# A nanobody against clostridial ferrous iron transport protein A

The nanobody covers a patch of ferrous iron transport protein A from Clostridia that centres on a strand near the N-terminus and the short helix and loop that follow it. Residues from the target's C-terminal portion border the patch, which mixes small aliphatic side chains with polar and charged ones.

Target sequence: MTDTILPLSQLPNGAAGTIKYLTAQGQVRRHLLDLGLVAGSRIESIRRSPAGDPTAFNIRGAIIALRNEDADQIFITIDKTMEGKNECHR

Starting nanobody: EVQLQASGGGLVQPGGSLRLSCAASGIIFSTFTVSWYRQAPGKQREVVATIIRDGRTLYQDSVEGRFTISRDMAKNTVYLQMNSLKPEDTAVYFCNAVDTDDGIYIYWGQGTQVTVSS

Structure prediction before any mutation:
């Protein structure tokens, strides 16, 4: 079994993951990379706005806000100690 | 007991179509993010298409425009419609469901083989 990969937009509040890759292209990709959203970096979801968009994330100590359309273009793995049925988190 | 049953694979000629199905028991897909993965021989498993609980769909660049992920809530089933198939789409396809509402719950289905060859 391989690690489960999710769009960053699906990382729950308070959970953390590791960036695997971006599907963003061109100028959007360059912008996301400039924010530190690079493969191997740890990212933590802090708080989703009341409207459900944008969400604040902690990346390398910086707080950034991303809308779903941008967060959908970043793919992460979730720490296995937080996974459900196969490795239930208490 | 939670089970995800992937089916619909087969042998098809280039340019052909297949529809994969992932039927669930023990969970209801409405609160899950569901993805299709594929793994070709000697390669790492990769995500191909994702349907998020709110209905948004996301695709790997190489399949966008050719593959469509969808779901049927009445049948508790997620589909991957694969059109314009190419030999490079040959792989074992797996479905994966993740729920993050109350904890993080991850379920995997068994694979179904797709072979695109003349």
């Amino acid at each position: 079994m391989t690690d489960t990969i999710l769009p960053l937009s699906q990382l729950p509040n308070g959970a953390a993951g590791t960036i695997k890759y971006l599907t963003a292209q061109g100028q959007v990709r360059r912008h996301l990379l400039d924010l530190g959203l690079v493969a191997g970096s740890r990212i933590e979801s802090i708080r989703r706005s009341p409207a459900g968009d944008p969400t604040a994330f902690n990346i390398r100590g910086a707080i950034i806000a991303l809308r779903n359309e941008d967060a959908d273009q970043i793919f992460i793995t979730i720490d296995k100690t937080m996974e459900g049925k196969n490795e239930c988190h208490r | 007991e939670v089970q995800l049953q992937a089916s619909g694979g087969g042998l098809v000629q280039p340019g052909g179509s297949l529809r994969l199905s992932c039927a669930a028991s023990g969970i209801i897909f409405s609160t899950f993010t569901v993805s299709w993965y594929r793994q070709a021989p000697g390669k790492q498993r990769e995500v191909v298409a994702t349907i998020i609980r709110d209905g948004r769909t996301l695709y790997q660049d190489s399949v966008e425009g050719r593959f469509t992920i969808s779901r049927d809530m009445a049948k508790n089933t997620v589909y991957l419609q694969m059109n314009s198939l190419k030999p490079e789409d040959t792989a074992v396809y797996f479905c994966n469901a993740v729920d993050t509402d109350d904890g993080i719950y991850i379920y995997w289905g068994q694979g179904t083989q797709v072979t695109v060859s003349s």

Both chains are numbered sequentially, with no antibody numbering scheme. All structures and effects on binding described here are computed estimates, and none has been measured.

In the starting model, the binder's T33, T50, I52, V98 and T100 cover the target's L6, P7, Q10 and P12. Binder framework residues R45 and W108 meet target T2, while Y37 hydrogen-bonds to the backbone of target I5. Each step makes one or more swaps in the binder and is compared with the parent sequence, meaning the best design up to that point.

## Step 1: Y107H

Y107H, in CDR3, is predicted to impair binding. The parent's tyrosine rests against target K85, and an aromatic ring is a good partner for lysine's long side chain. Histidine is smaller and more polar, and with it the complex can no longer be modelled reliably. The swap is dropped.

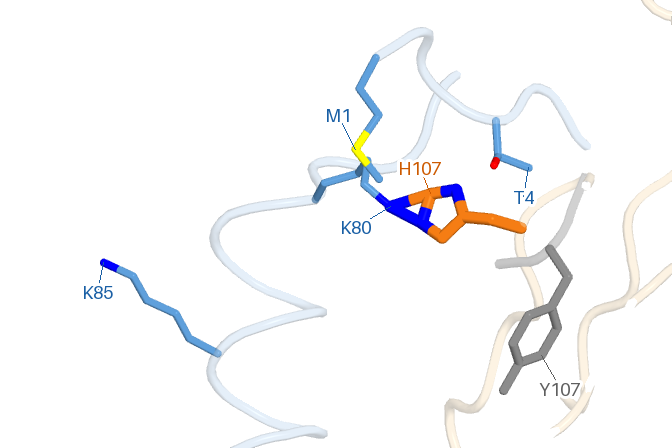
Y107H near target M1, T4, K80 and K85, with the old side chain in gray, the new one in orange and target residues in blue. The close-ups each come from a single predicted structure, whose polar contacts are dashed; the text counts only contacts that most of the models share.

## Step 2: T100W

With T100W, predicted affinity falls. This CDR3 threonine touches target P12, and the variant has no dependable binding geometry. Tryptophan often stacks well on proline, but here it may be too bulky. Threonine stays.

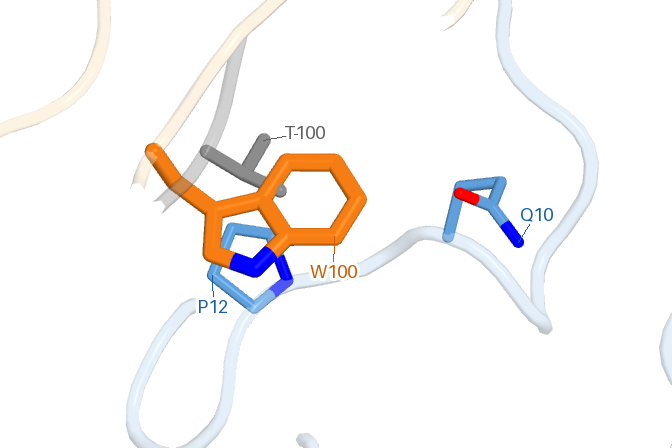
T100W beside target Q10 and P12.

## Step 3: Y107T

Y107T is predicted to be deleterious and is set aside. The placement of the nanobody becomes uncertain, perhaps because a short, branched side chain cannot supply the surface that tyrosine offers target K85 in this parent.

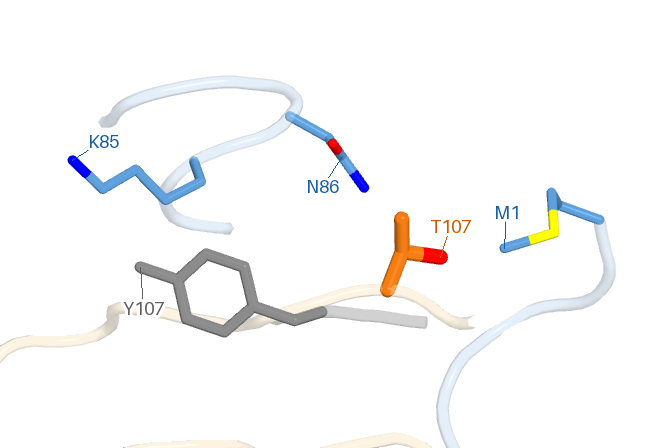
Y107T overlaid on the parent's pose, with target M1, K85 and N86.

## Step 4: F29L

F29L, in CDR1, is predicted to be neutral, so the parent stands. Neither side chain makes lasting contact with the target. The hydrogen bond from binder N96 to target T4 disappears at no evident cost, suggesting that it contributes little.

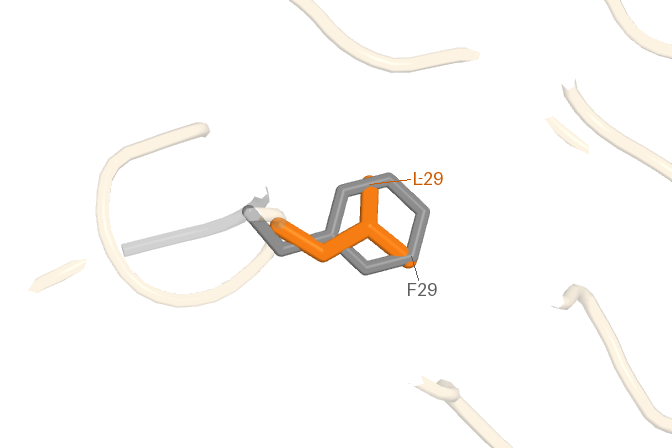
F29L, with no target residue close enough to be drawn.

## Step 5: T33A

Predicted affinity falls with T33A. This CDR1 threonine lies against target L6 and hydrogen-bonds to Q10. Alanine lacks both its hydroxyl and its branched shape, and since no trustworthy complex emerges, the two losses cannot be separated. Threonine is retained.

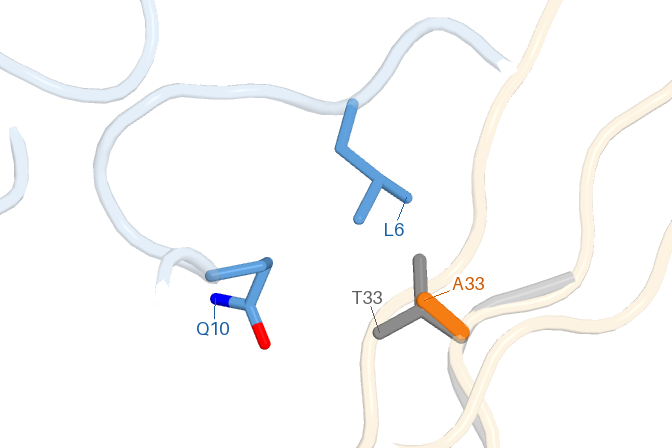
T33A superimposed on the parent's pose, with target L6 and Q10.

## Step 6: N96G

N96G is predicted to impair binding and is discarded. The asparagine, at the base of CDR3, hydrogen-bonds to target T4, while the glycine variant finds no convincing fit. Because step 4 loses that bond harmlessly, a likelier cause is that glycine leaves a cavity or loosens the loop.

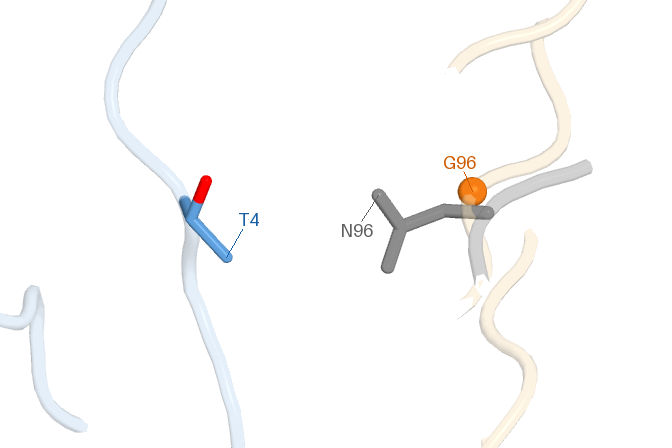
N96G next to target T4.

## Step 7: I52L, R56K, T100N and Y107T

Together, I52L, R56K, T100N and Y107T are predicted to be deleterious. In the parent's CDR2, I52 touches target Q10, and R56 lies against N68 and forms a salt bridge with D72. The CDR3 swaps alter the partners of target P12 and K85. The resulting complex is too uncertain to interpret. Y107T is unfavorable alone, but the share of the others is unknown, and none is kept.

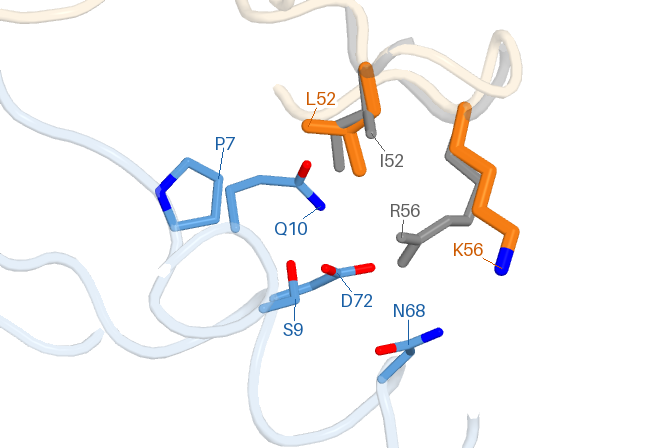
I52L and R56K laid onto the parent's pose, with target P7, S9, Q10, N68 and D72.

## Step 8: I52L, R56G, I106L and Y107F

Combining I52L, R56G, I106L and Y107F lowers predicted affinity. Glycine removes the charge that pairs with target D72, the leucines reshape the side chains facing Q10 and T4, and phenylalanine drops the hydroxyl from the ring beside K85. With no reliable model of the complex, no single swap can be blamed. The parent is unchanged.

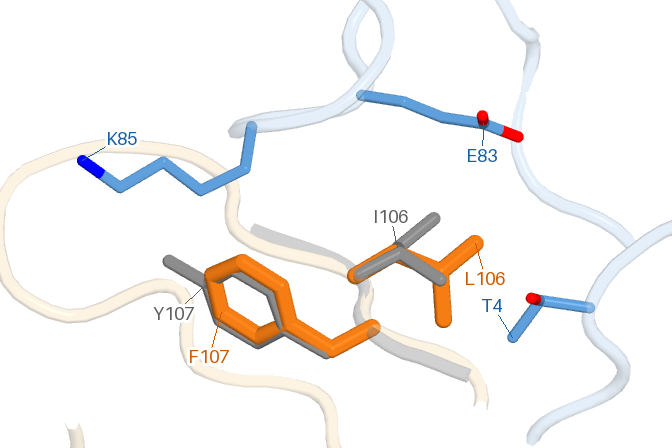
I106L and Y107F overlaid on the parent's pose, with target T4, E83 and K85.

## Step 9: I52L

Alone, I52L is predicted to impair binding and is not adopted. Leucine matches isoleucine in size but branches farther from the backbone, which may spoil the fit against target Q10 in this setting. The binding mode is again unresolved, and this swap could have contributed to both preceding results.

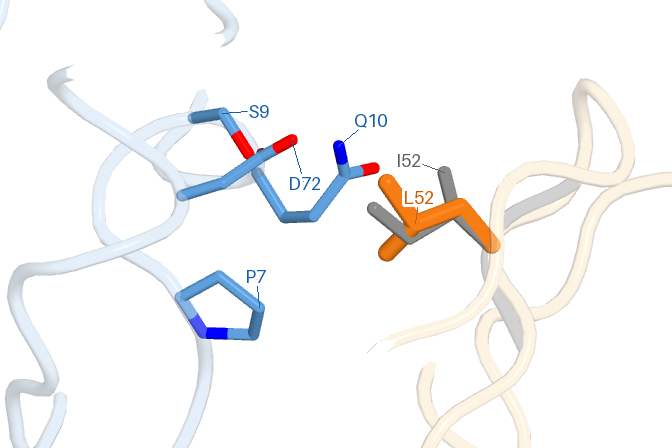
I52L superimposed on the parent's pose, with target P7, S9, Q10 and D72.

## Step 10: Y107N

Y107N is predicted to be deleterious, so tyrosine remains. A small amide replaces the ring against target K85, and the nanobody has no well-defined position. Together with histidine and threonine, this suggests that the starting sequence relies on a large side chain here.

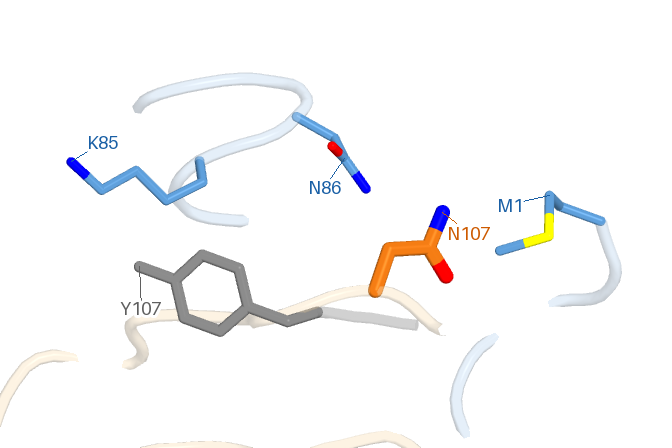
Y107N laid onto the parent's pose, with target M1, K85 and N86.

## Step 11: V98I

Predicted affinity falls with V98I, which is dropped. The CDR3 valine makes a nonpolar contact with target L6. Isoleucine keeps that chemistry and adds just one carbon, yet the modelled complex becomes unreliable, hinting that there is little spare room.

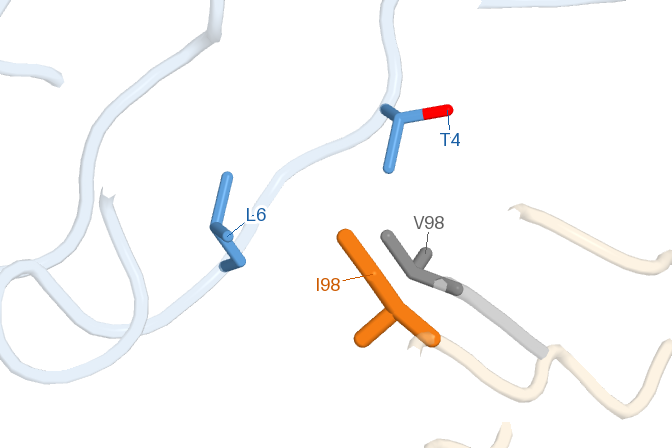
V98I beside target T4 and L6.

## Step 12: I106V

I106V is predicted to improve binding, and the variant becomes the parent sequence. Like isoleucine, valine at this CDR3 position sits against target T4, while binder N96 loses its hydrogen bond to that residue. The contacts do not explain the gain, though a shorter side chain may let the loop settle more comfortably.

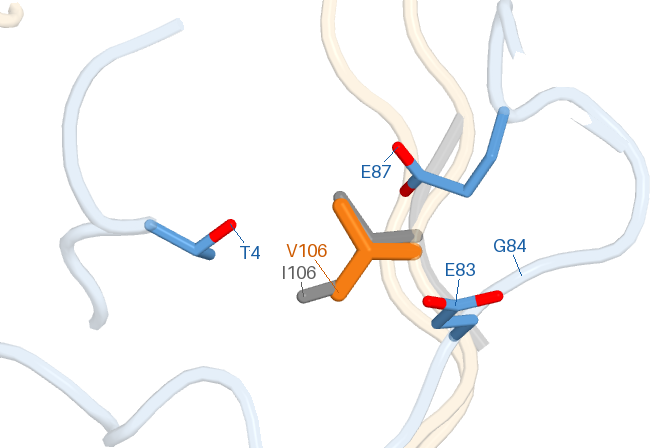
I106V among target T4, E83, G84 and E87.

## Step 13: I52K

I52K is predicted to impair binding severely and is set aside. A flexible, charged side chain replaces the compact one against target Q10, and no credible complex results. Lysine is costly to bury unless it reaches a partner, which it may be unable to do in these surroundings.

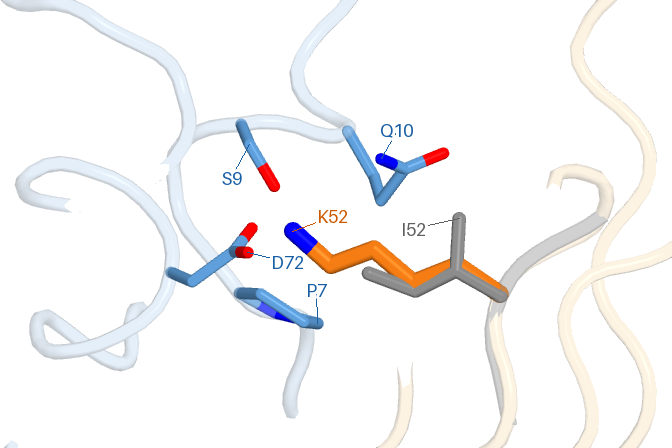
I52K overlaid on the parent's pose, with target P7, S9, Q10 and D72.

## Step 14: D101G

D101G is predicted to be neutral. This CDR3 position has no persistent target contact as either aspartate or glycine, so its charge seems to matter little. The parent keeps its aspartate.

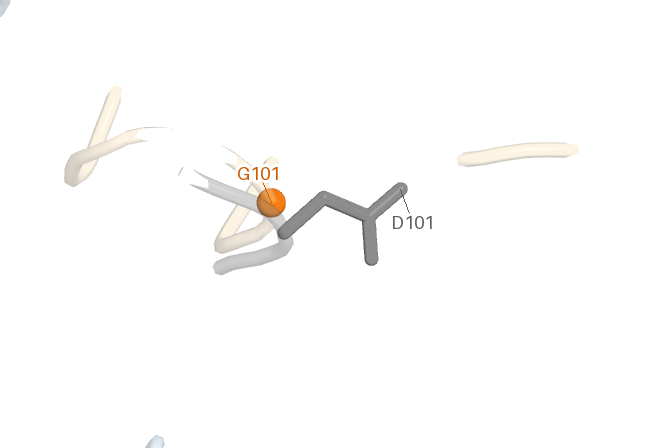
D101G, with no target residue near enough to appear.

## Step 15: T33V, I52K, D102N and Y107H

With T33V, I52K, D102N and Y107H together, predicted affinity rises, and all four enter the parent sequence. V33 gives up threonine's hydrogen bond to target Q10 but lies against both L6 and Q10. K52 runs alongside Q10 and forms a salt bridge with target D72, while binder R56 lets go of D72 and N68. The backbone of binder R53 gains a hydrogen bond to Q10.

In CDR3, position 102 stays clear of the target. Y107, which leans on target N86 in the outgoing parent, gives way to a histidine that only grazes it.

I52K is strongly unfavorable alone on the same parent, and Y107H is unfavorable in the starting sequence, so context evidently matters. Valine at 33 may free Q10 to rearrange and admit the lysine, but no swap can be given the credit by itself.

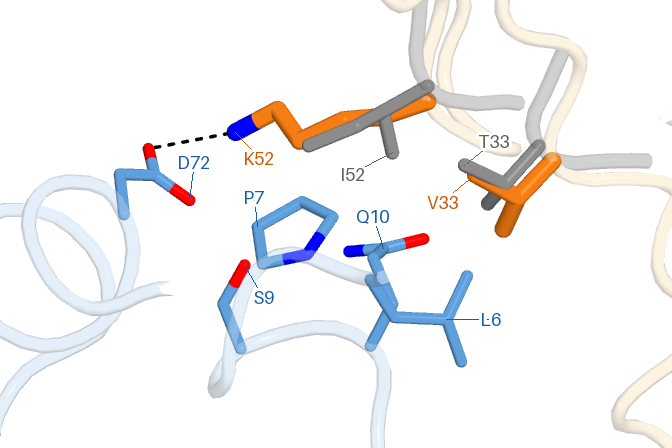
I52K and T33V with target L6, P7, S9, Q10 and D72.

## Step 16: Y105R

Y105R is predicted to be beneficial and is carried forward. The CDR3 tyrosine merely brushes target M82, whereas arginine lies along K85 and hydrogen-bonds to its backbone. Although both side chains are positive, arginine's reach and ability to donate hydrogen bonds plausibly suit this stretch of target backbone.

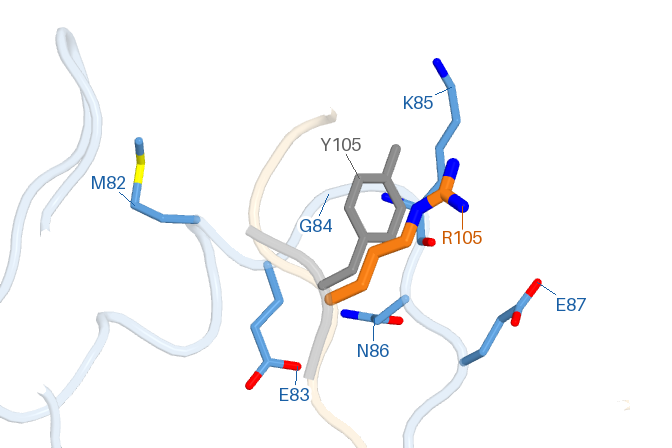
Y105R beside the target segment from M82 to E87.

## Step 17: T50N

Predicted affinity falls sharply with T50N, and threonine stays. This CDR2 residue sits against target P7, whose nonpolar ring can favor threonine's methyl group but offers little to an amide. That mismatch may explain why the variant cannot be placed with any certainty.

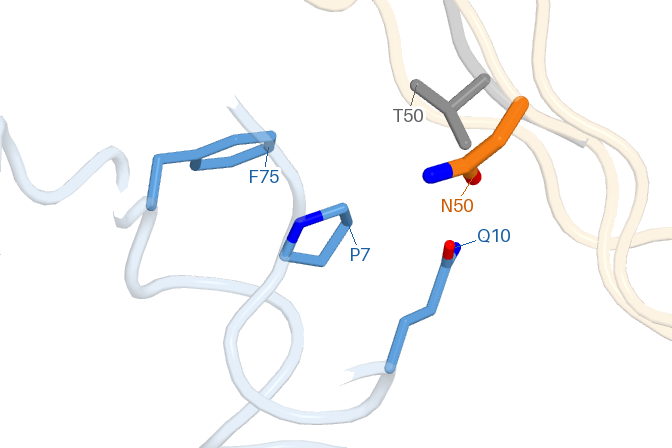
T50N near target P7, Q10 and F75.

## Step 18: T57P

T57P is predicted to improve binding and is kept. Neither residue at this CDR2 position has sustained contact with the target, so contacts do not account for the result. Proline may stiffen the backbone beside binder L58, which touches target P7 and D72.

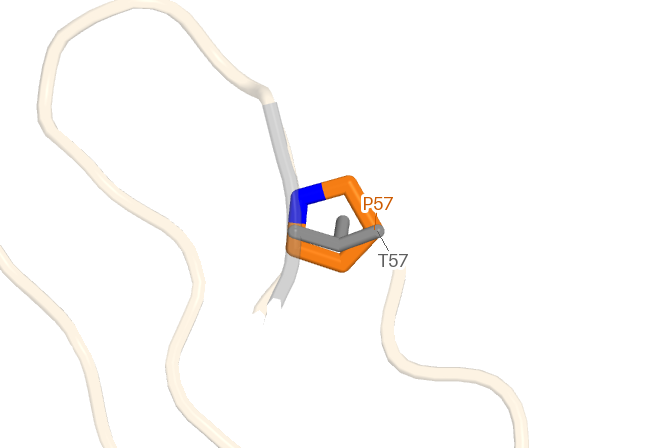
T57P, with no target residue within drawing range.

## The resulting design

The best design overall carries T33V, I52K, T57P, D102N, Y105R, I106V and Y107H. It is predicted to bind far better than the starting nanobody, and its interface is modelled with confidence.

Final nanobody: EVQLQASGGGLVQPGGSLRLSCAASGIIFSTFVVSWYRQAPGKQREVVATIKRDGRPLYQDSVEGRFTISRDMAKNTVYLQMNSLKPEDTAVYFCNAVDTDNGIRVHWGQGTQVTVSS

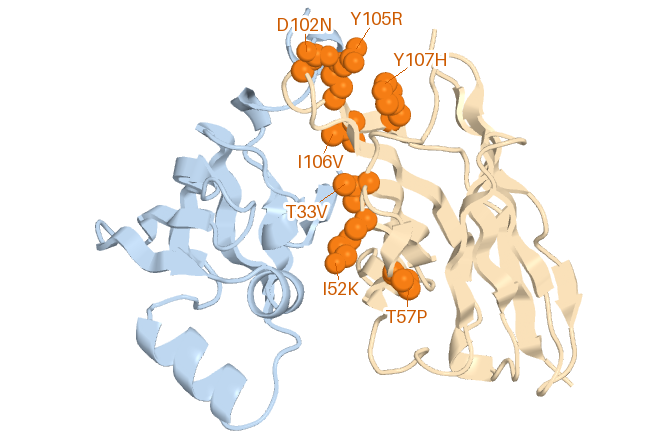
The whole final complex, with the target in pale blue, the binder in pale orange and side chains that differ from the start as orange spheres.

## What this target wants from a binder

The predictions favor compact, branched side chains over the target's N-terminal stretch: binder V33 and V98 on L6, T50 on P7, T100 on P12 and V106 on T4. The framework extends this cover, with R45 and W108 on target T2, V47 and Y37 at I5, and D61 hydrogen-bonded to Q25, although none of these framework positions is varied.

Target D72 has a positive partner in both the starting and final models. Binder K52 fills that role in the end, but is favored only in the company of the other step 15 swaps. Beside it, L58 covers target P7 and D72, the R53 backbone bonds to Q10, and proline is preferred at 57.

Toward the target's C-terminus, the nonpolar binder I104 touches P12, I78, M82 and E83 and makes a backbone hydrogen bond with G84. Arginine is favored over tyrosine at 105, though its K85 contact is not a steady feature of the final model.

The predictions argue against added bulk at binder positions 98 and 100, an amide at 50, alanine at 33 and glycine at 96. They also disfavor isolated swaps to leucine or lysine at 52, or to smaller polar residues at 107. This surface appears to reward close fit, and a swap that looks unfavorable alone can still belong to a favorable combination.